We begin with a 74-residue minibinder, a long loop followed by two helices, resting against a PqqD family protein from Bacillaceae.

The target sequence is: MKNYEYIETGNTAVVDIDGKDPVFLNETASSIIKMHINGTSLVDIKNKLMKEYSIPEGDLSEFEQQVEVTIKNFENMLESDA

The starting binder is: NSNSNAGENGIGRPTIAIMREQIPLFKKQIKQLERELKRVLESGASKEEIDRTRSQLYANKAVVARWEAQIRAQ

In silico complex, binder last:
């Protein structure tokens, strides 16, 4: 796993991964990843964001998938090696 | 408008416009971190706190330097 720095700027963030160009996280992605790196469970992240964003019932499946994919994409960036 | 979908679910390489919006925010944070570093050094803070503050400062500076170089290469 690569080392990284999480750099918050207002409601967005940048992740500076050792040996890679910095990547930008929009407001939703930065909220998800901030909770994830601080040890918040997937279930709790989903519940907190559903409450905060008032997600309509018809959008819950898509929203939950978005949270999961965002975390997976972040973890994949940390797993790259030579 | 922001970059609510910069690549896969809001994670990705920033556009030049995003870099231009973010650089001033990073520079403001750099100034705050420089003041905080001075404060923690003068207060005799632990090595861990000093190292954390330095790491944050250098990370912010590295991002700005890299993005400014990319903007110039446009």
């Amino acid at each position: 796993m690569k080392n990284y720095e999480y750099i918050e700027t207002g409601n967005t963030a940048v992740v500076d991964i050792d040996g890679k160009d910095p990547v930008f996280l929009n407001e939703t992605a930065s909220s998800i990843i901030k909770m994830h790196i601080n040890g918040t469970s997937l279930v709790d992240i989903k519940n907190k964001l559903m409450k905060e964003y008032s997600i309509p019932e018809g959008d819950l499946s898509e929203f939950e998938q978005q949270v999961e994919v965002t975390i997976k994409n972040f973890e994949n960036m940390l797993e790259s090696d030579a | 408008n922001s970059n609510s979908n910069a690549g896969e679910n809001g994670i990705g390489r920033p556009t030049i416009a995003i870099m231009r919006e973010q650089i001033p925010l990073f520079k403001k944070q750099i100034k705050q971190l420089e003041r905080e570093l001075k404060r923690v050094l003068e207060s005799g803070a632990s090595k861990e706190e000093i190292d954390r503050t330095r790491s944050q400062l250098y990370a912010n500076k590295a991002v700005v330097a890299r993005w400014e170089a990319q903007i110039r290469a446009q």

Nothing here is measured in a lab: every structure and every outcome is a computed prediction.

The binder's loop runs along a target strand, where G10 and G12 make backbone hydrogen bonds to target N26 and F24. Between them, I11 reaches into a mostly hydrophobic pocket. The helices lie across the target's strands, with the second also reaching the loop around target D21. We compare each design with the incumbent, the best so far.

We start with I11V/A59G. I11 sits among target V23, L25, T70 and M77, while A59, in the second helix, rests against target E5. Predicted binding goes sharply downward, and the binder has no reliable placement. Both changes remove carbon from the interface, but we cannot separate their effects.

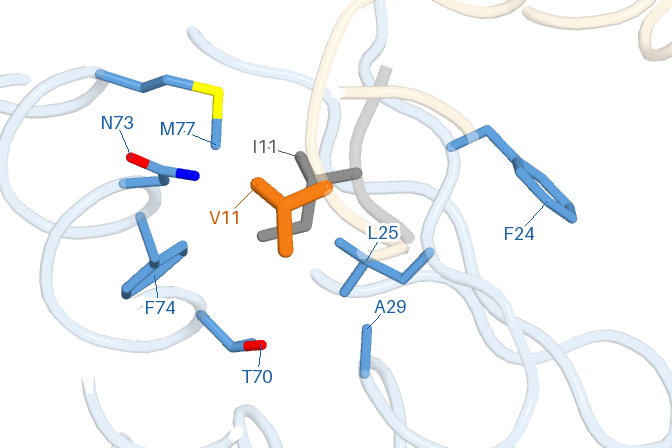
I11V near target L25, T70 and M77, with the old side chain gray, the new one orange and target residues blue. Only one of the repeated predictions is pictured each time, with dashes for its possible hydrogen bonds; a bond that most other predictions lack is treated as absent in the text.

E8L changes a loop residue that has no lasting contact with the target. This design is predicted to be neither stronger nor weaker. The leucine meets target Q66, and the binder's R66 switches its salt bridge from target D21 to D16. The new contact is probably too peripheral to matter, and we keep the starting design.

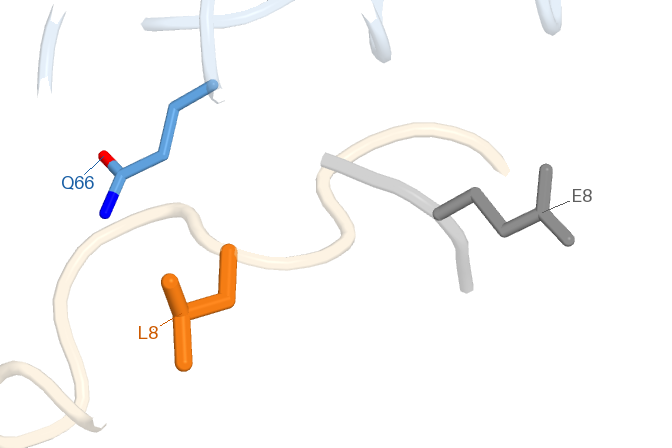
E8L beside target Q66, with the old binder laid onto the new pose.

Now take R13Y/Q22M/F26V/A59L. R13 grazes target D21, and A59 touches target E5. In the first helix, Q22 hydrogen-bonds to target T9 and T12, and F26 covers target I7, T9 and V14. The computed outcome is a large loss, with no dependable pose. Methionine cannot replace the amide's hydrogen bonds and valine covers less than a ring, though any of the four changes could be responsible.

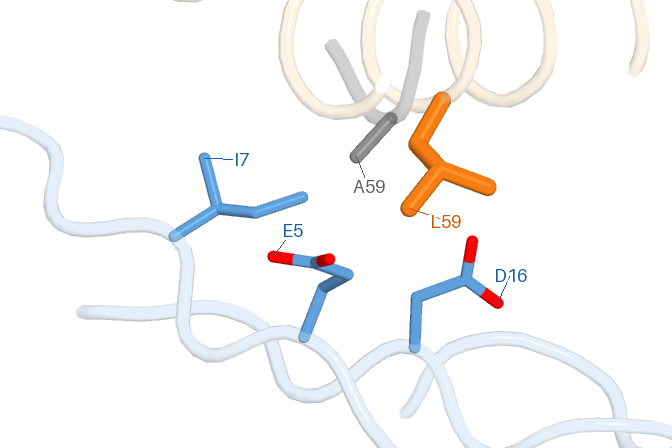
A59L near target E5, I7 and D16, with the variant laid onto the earlier design's pose.

N9I/I11V/F26T/S55N again alters I11 in the pocket and F26 on the strands, along with N9, which touches target V69, and S55, which hydrogen-bonds to target E5. Once these changes are made, the modelled interaction is badly undermined. No convincing complex forms, and the cause could lie in the loop or either helix.

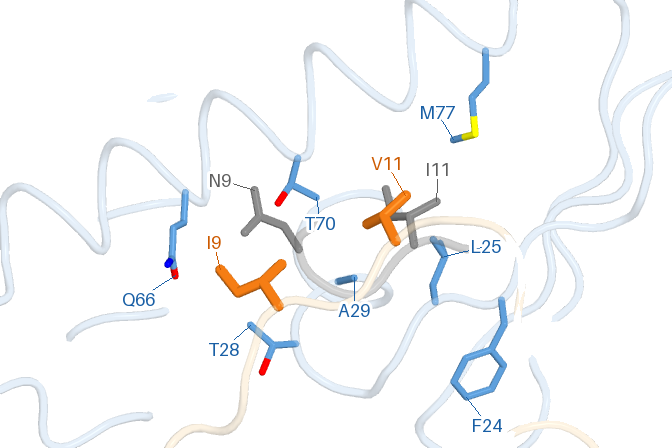
I11V and N9I near target L25, Q66, T70 and M77.

P14N replaces the loop proline that leans on target F24. The direction of predicted binding is steeply downward, and the placement becomes uncertain. Proline restricts the backbone, so a more flexible asparagine may fail to hold the loop in shape.

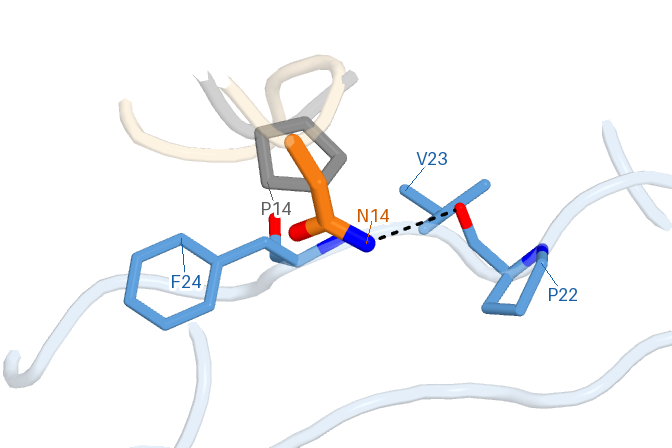
P14N beside target P22, V23 and F24.

In S2G/I11Q/Q29T/N60F, the pocket residue changes along with S2, which has no steady partner, Q29, which hydrogen-bonds to the backbone of target E8, and N60, which brushes target I7. This is predicted to be a far weaker binder, without a settled pose. Burying a polar amide in the pocket is a plausible cost, though it is not isolated here.

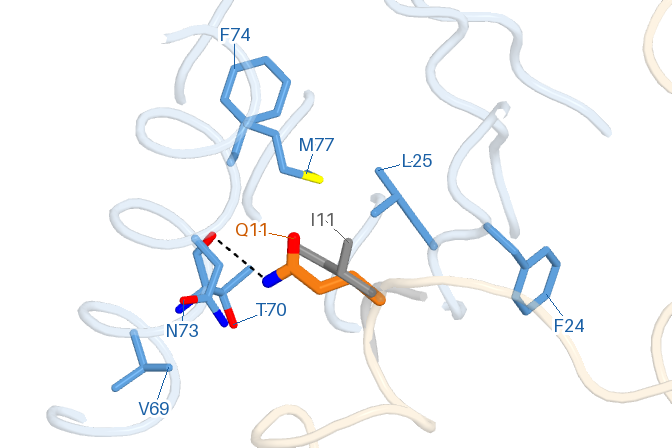
I11Q among target L25, T70, F74 and M77.

I11V/R13W/A59L/R66H revisits the pocket and the contacts with target D21 and E5. It also replaces R66, which pairs with target D21, bonds to the backbone of target K20 and lies against target P22. Against the incumbent, the computed result is a heavy loss. There is no trustworthy structure to tell us which change matters.

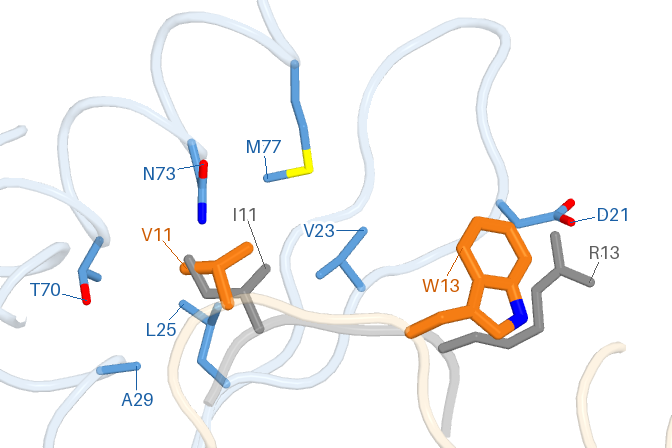
I11V and R13W near target D21, V23, L25 and M77.

S4D/I11R changes a loop serine that skims target N26, together with the pocket isoleucine. With both in place, the predicted interaction is severely weakened, and the binder finds no clear seat. A long, charged arginine probably suits that oily pocket poorly, although the aspartate may contribute.

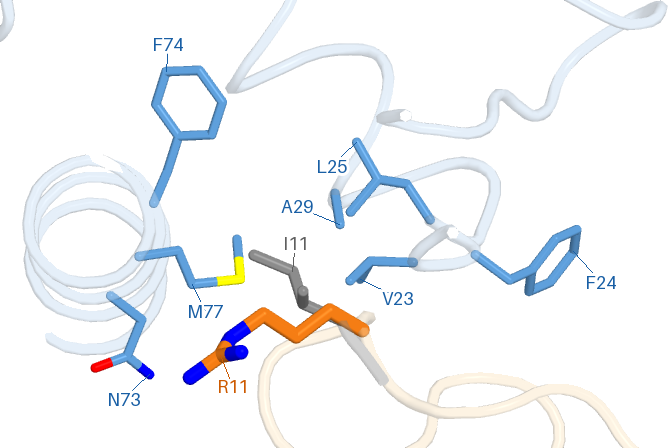
I11R among target V23, L25, F74 and M77.

N3T sits near the start of the loop, where the asparagine just reaches target N26. Predicted binding moves in neither direction. The threonine holds no regular contact, while the binder's R13 gains a salt bridge to target D21. The asparagine seems dispensable, but the change is not kept.

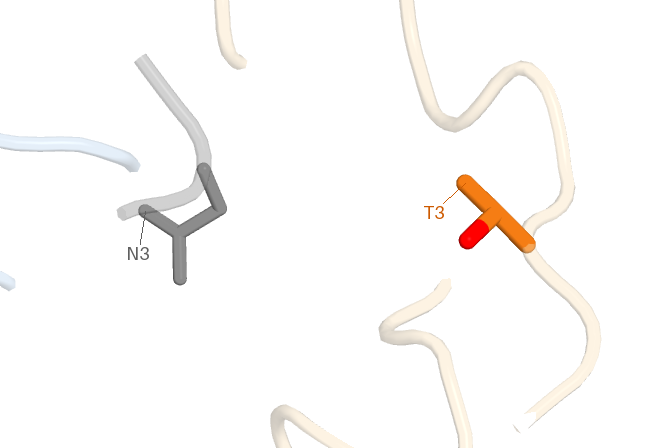
N3T, with the old binder laid onto the new pose and no target residue close enough to draw.

G10R adds a side chain to the glycine whose backbone bonds to target N26. The design is expected to be the weaker binder, and its pose is uncertain. Perhaps space is tight here, or the loop favors a backbone shape that glycine adopts most easily.

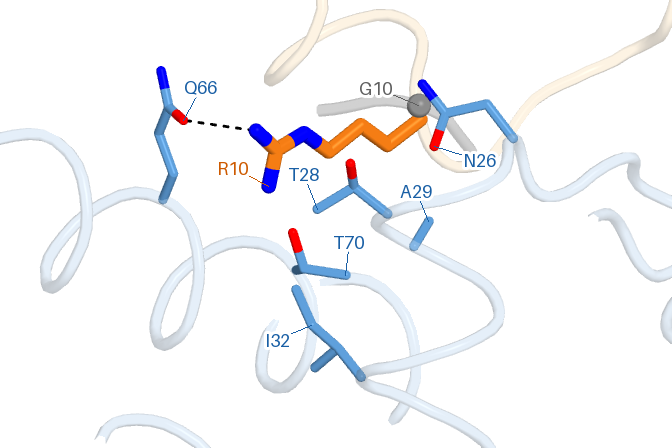
G10R near target N26, T28, A29 and T70.

G10L puts a hydrophobic residue at that same backbone contact with target N26. The predicted outcome is a large loss, again without a reliable pose. Since charged and oily replacements both suffer, the likely cost is giving up glycine itself.

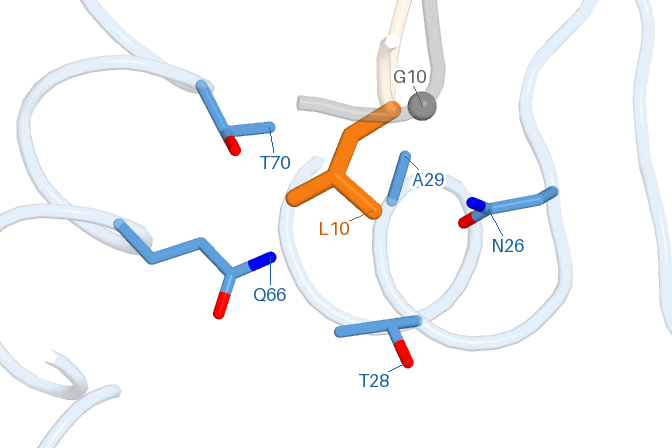
G10L near target N26, T28, A29 and T70.

L25I changes the binder's own L25, which lies in the first helix against target T9. Once it is made, the modelled interaction is greatly strengthened, and this design becomes the incumbent. The isoleucine still touches target T9. Elsewhere, R13 pairs with target D21 and V63 meets target V14. Branching closer to the backbone may adjust how the helices sit, but the local contacts do not explain so large a gain.

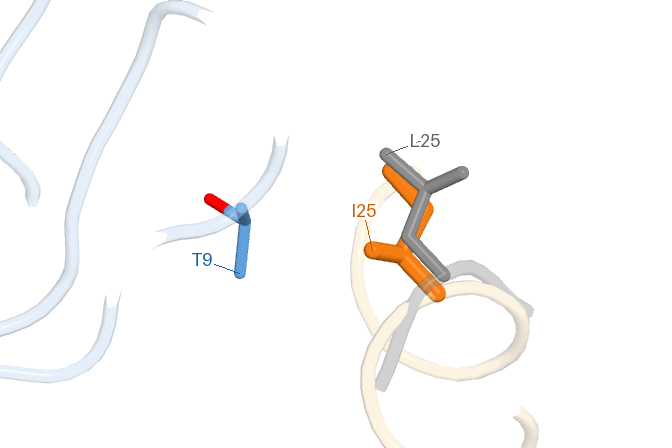
L25I beside target T9.

With I25 carried forward, R66K replaces the arginine that pairs with target D21 and rests on target P22. Predicted binding stays level. The lysine keeps the proline contact and pairs with target D16 instead, while I11 loses target V23 and Q22 loses its bond to target T12. Either positive side chain appears to serve beside these aspartates, and the incumbent stands.

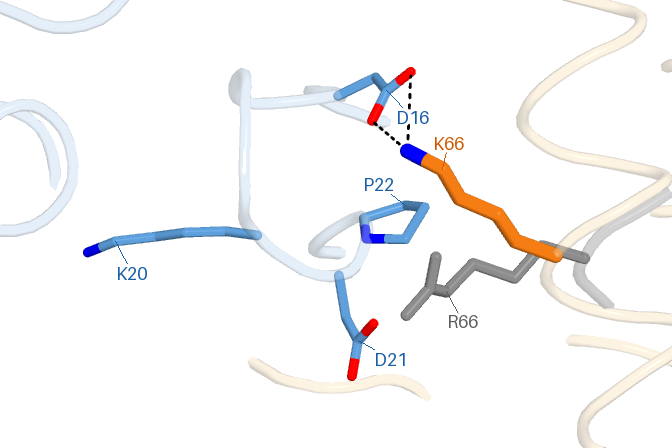
R66K near target D16, K20, D21 and P22.

R13P replaces the loop arginine that now forms a salt bridge with target D21. With this change, the computed interaction is preserved. The proline only grazes target P22, P14 slips off target F24, and N1 gains a hydrogen bond to target E27. The lost contacts seem either minor or compensated, and we leave the change behind.

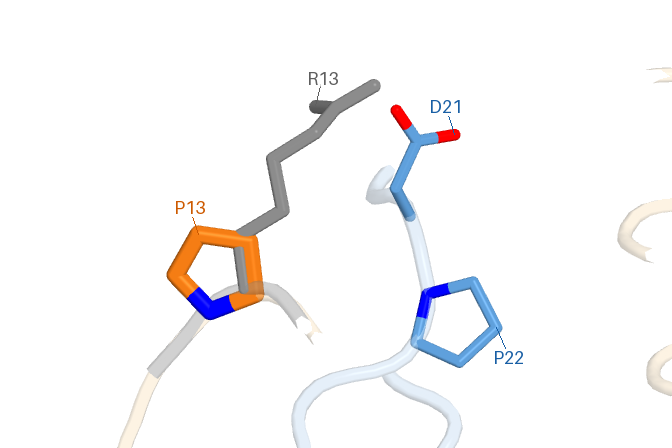
R13P beside target D21 and P22.

I11F alone puts a ring where isoleucine meets target V23, L25, T70 and M77. Predicted binding falls sharply. The ring keeps those neighbors and adds target A29, I33 and F74, but Q22 loses its bond to target T12. The extra bulk may shift the binder out of its best position, so touching more of a pocket need not mean fitting it better.

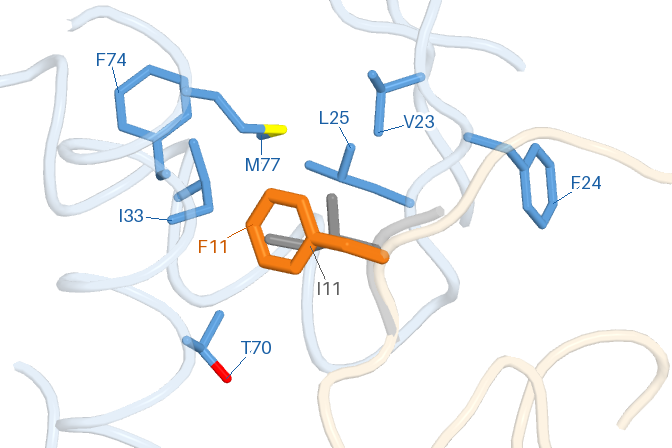
I11F among target L25, I33, T70, F74 and M77.

I11V/S55T shortens the pocket residue and adds a methyl group to the serine bonded to target E5. Built from the incumbent, this is predicted to be much the weaker binder, with no secure placement. Every design carrying V11 has fared badly, which suggests valine underfills the pocket, though none tests it alone.

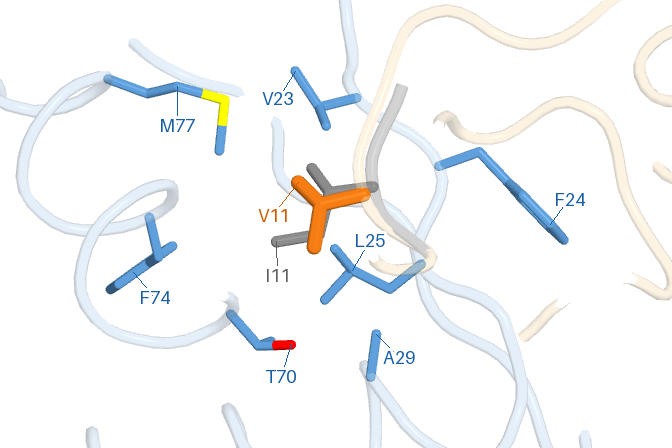
I11V among target V23, L25, T70 and M77.

A62R/R66K changes two residues a turn apart in the second helix. A62 has no steady partner, while R66 engages target D21 and P22. The computed outcome is a large gain, and both changes enter the incumbent. R62 forms a salt bridge with target D16, and K66 bonds to the backbone of target K20 while staying against target P22. Q56 takes over from S55 in bonding to target E5 and also bonds to the backbone of target Y6. N60 meets target I7, and I11 loses target V23. Because R66K alone was neutral, A62R is the likely driver, perhaps anchoring the helix at target D16 from a better position than K66 did.

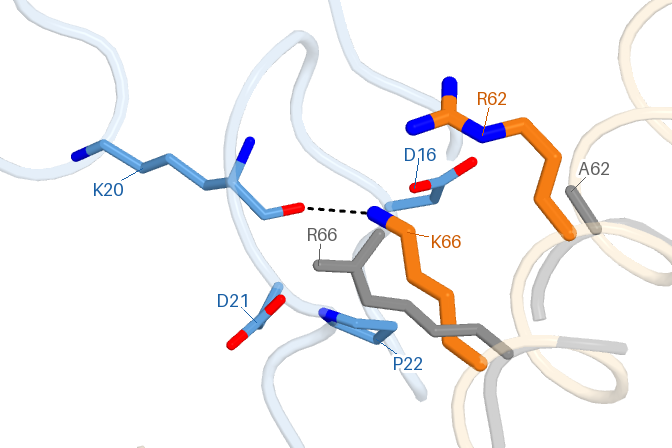
A62R and R66K near target D16, K20, D21 and P22.

Next comes N5A/F26M/S55R/W67F. N5 has no lasting contact, F26 covers target I7, T9 and V14, S55 now only brushes target E5, and W67 lies against target V14 and P22. Once these changes are made, the predicted interaction is strengthened, and all four carry forward. A5 meets target F24, and R55 forms a salt bridge with target E5. M26 keeps only target I7 and F67 only target P22, while Q22 gains target V14. The new charge pair is an appealing explanation, but no single change can take the credit.

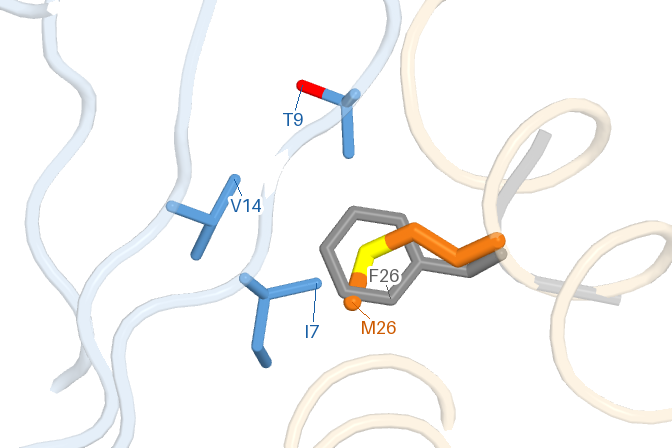
F26M near target I7, T9 and V14.

G10H/G12E/Q22F/F67Y changes the glycines bonded to target N26 and F24, the glutamine bonded to target T9 and T12, and the ring against target P22. Predicted binding heads far downward, so the incumbent stays. The backbone bonds survive, H10 and E12 add contact with those same partners, and Y67 stays on target P22. F22 covers the same surface but cannot hydrogen-bond to the threonines. Elsewhere, N9 leaves target V69, while I11 and V63 gain target V23 and I7. Lost hydrogen bonds or a strained loop could each be responsible.

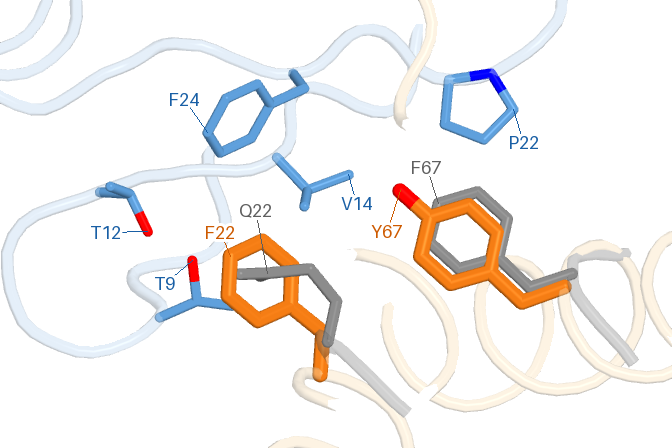
Q22F and F67Y near target T9, T12, V14, P22 and F24.

The best design overall carries N5A/L25I/F26M/S55R/A62R/R66K/W67F. It has a confidently modelled interface and is predicted to bind far better than the start.

Its sequence is: NSNSAAGENGIGRPTIAIMREQIPIMKKQIKQLERELKRVLESGASKEEIDRTRRQLYANKRVVAKFEAQIRAQ

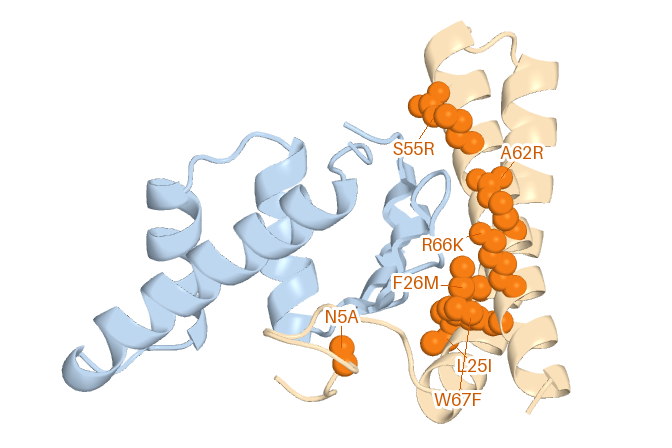
The whole final complex, with the target pale blue, the binder pale orange and side chains that differ from the start as orange spheres.

So what does this target want? In the binder's loop, the predictions favor glycines at 10 and 12 for backbone pairing, although 12 is never tested alone, with isoleucine at 11 in the pocket and proline at 14. Positions 3, 8 and 13 each tolerate the single change tried.

In the first helix, they favor isoleucine at 25 against target T9 and, less certainly, glutamine at 22 bonding to target T9 and T12. In the second, they favor positive side chains facing the target's acids: arginine at 62 for target D16 and, on evidence from a combined change, arginine at 55 for target E5. Position 66 accepts lysine or arginine, and the best design keeps hydrophobic residues at 26 and 67.

The predictions argue against bulky side chains at 10, giving up the proline at 14, and an aromatic ring at 11. Smaller, polar or charged residues in that pocket are probably best avoided too.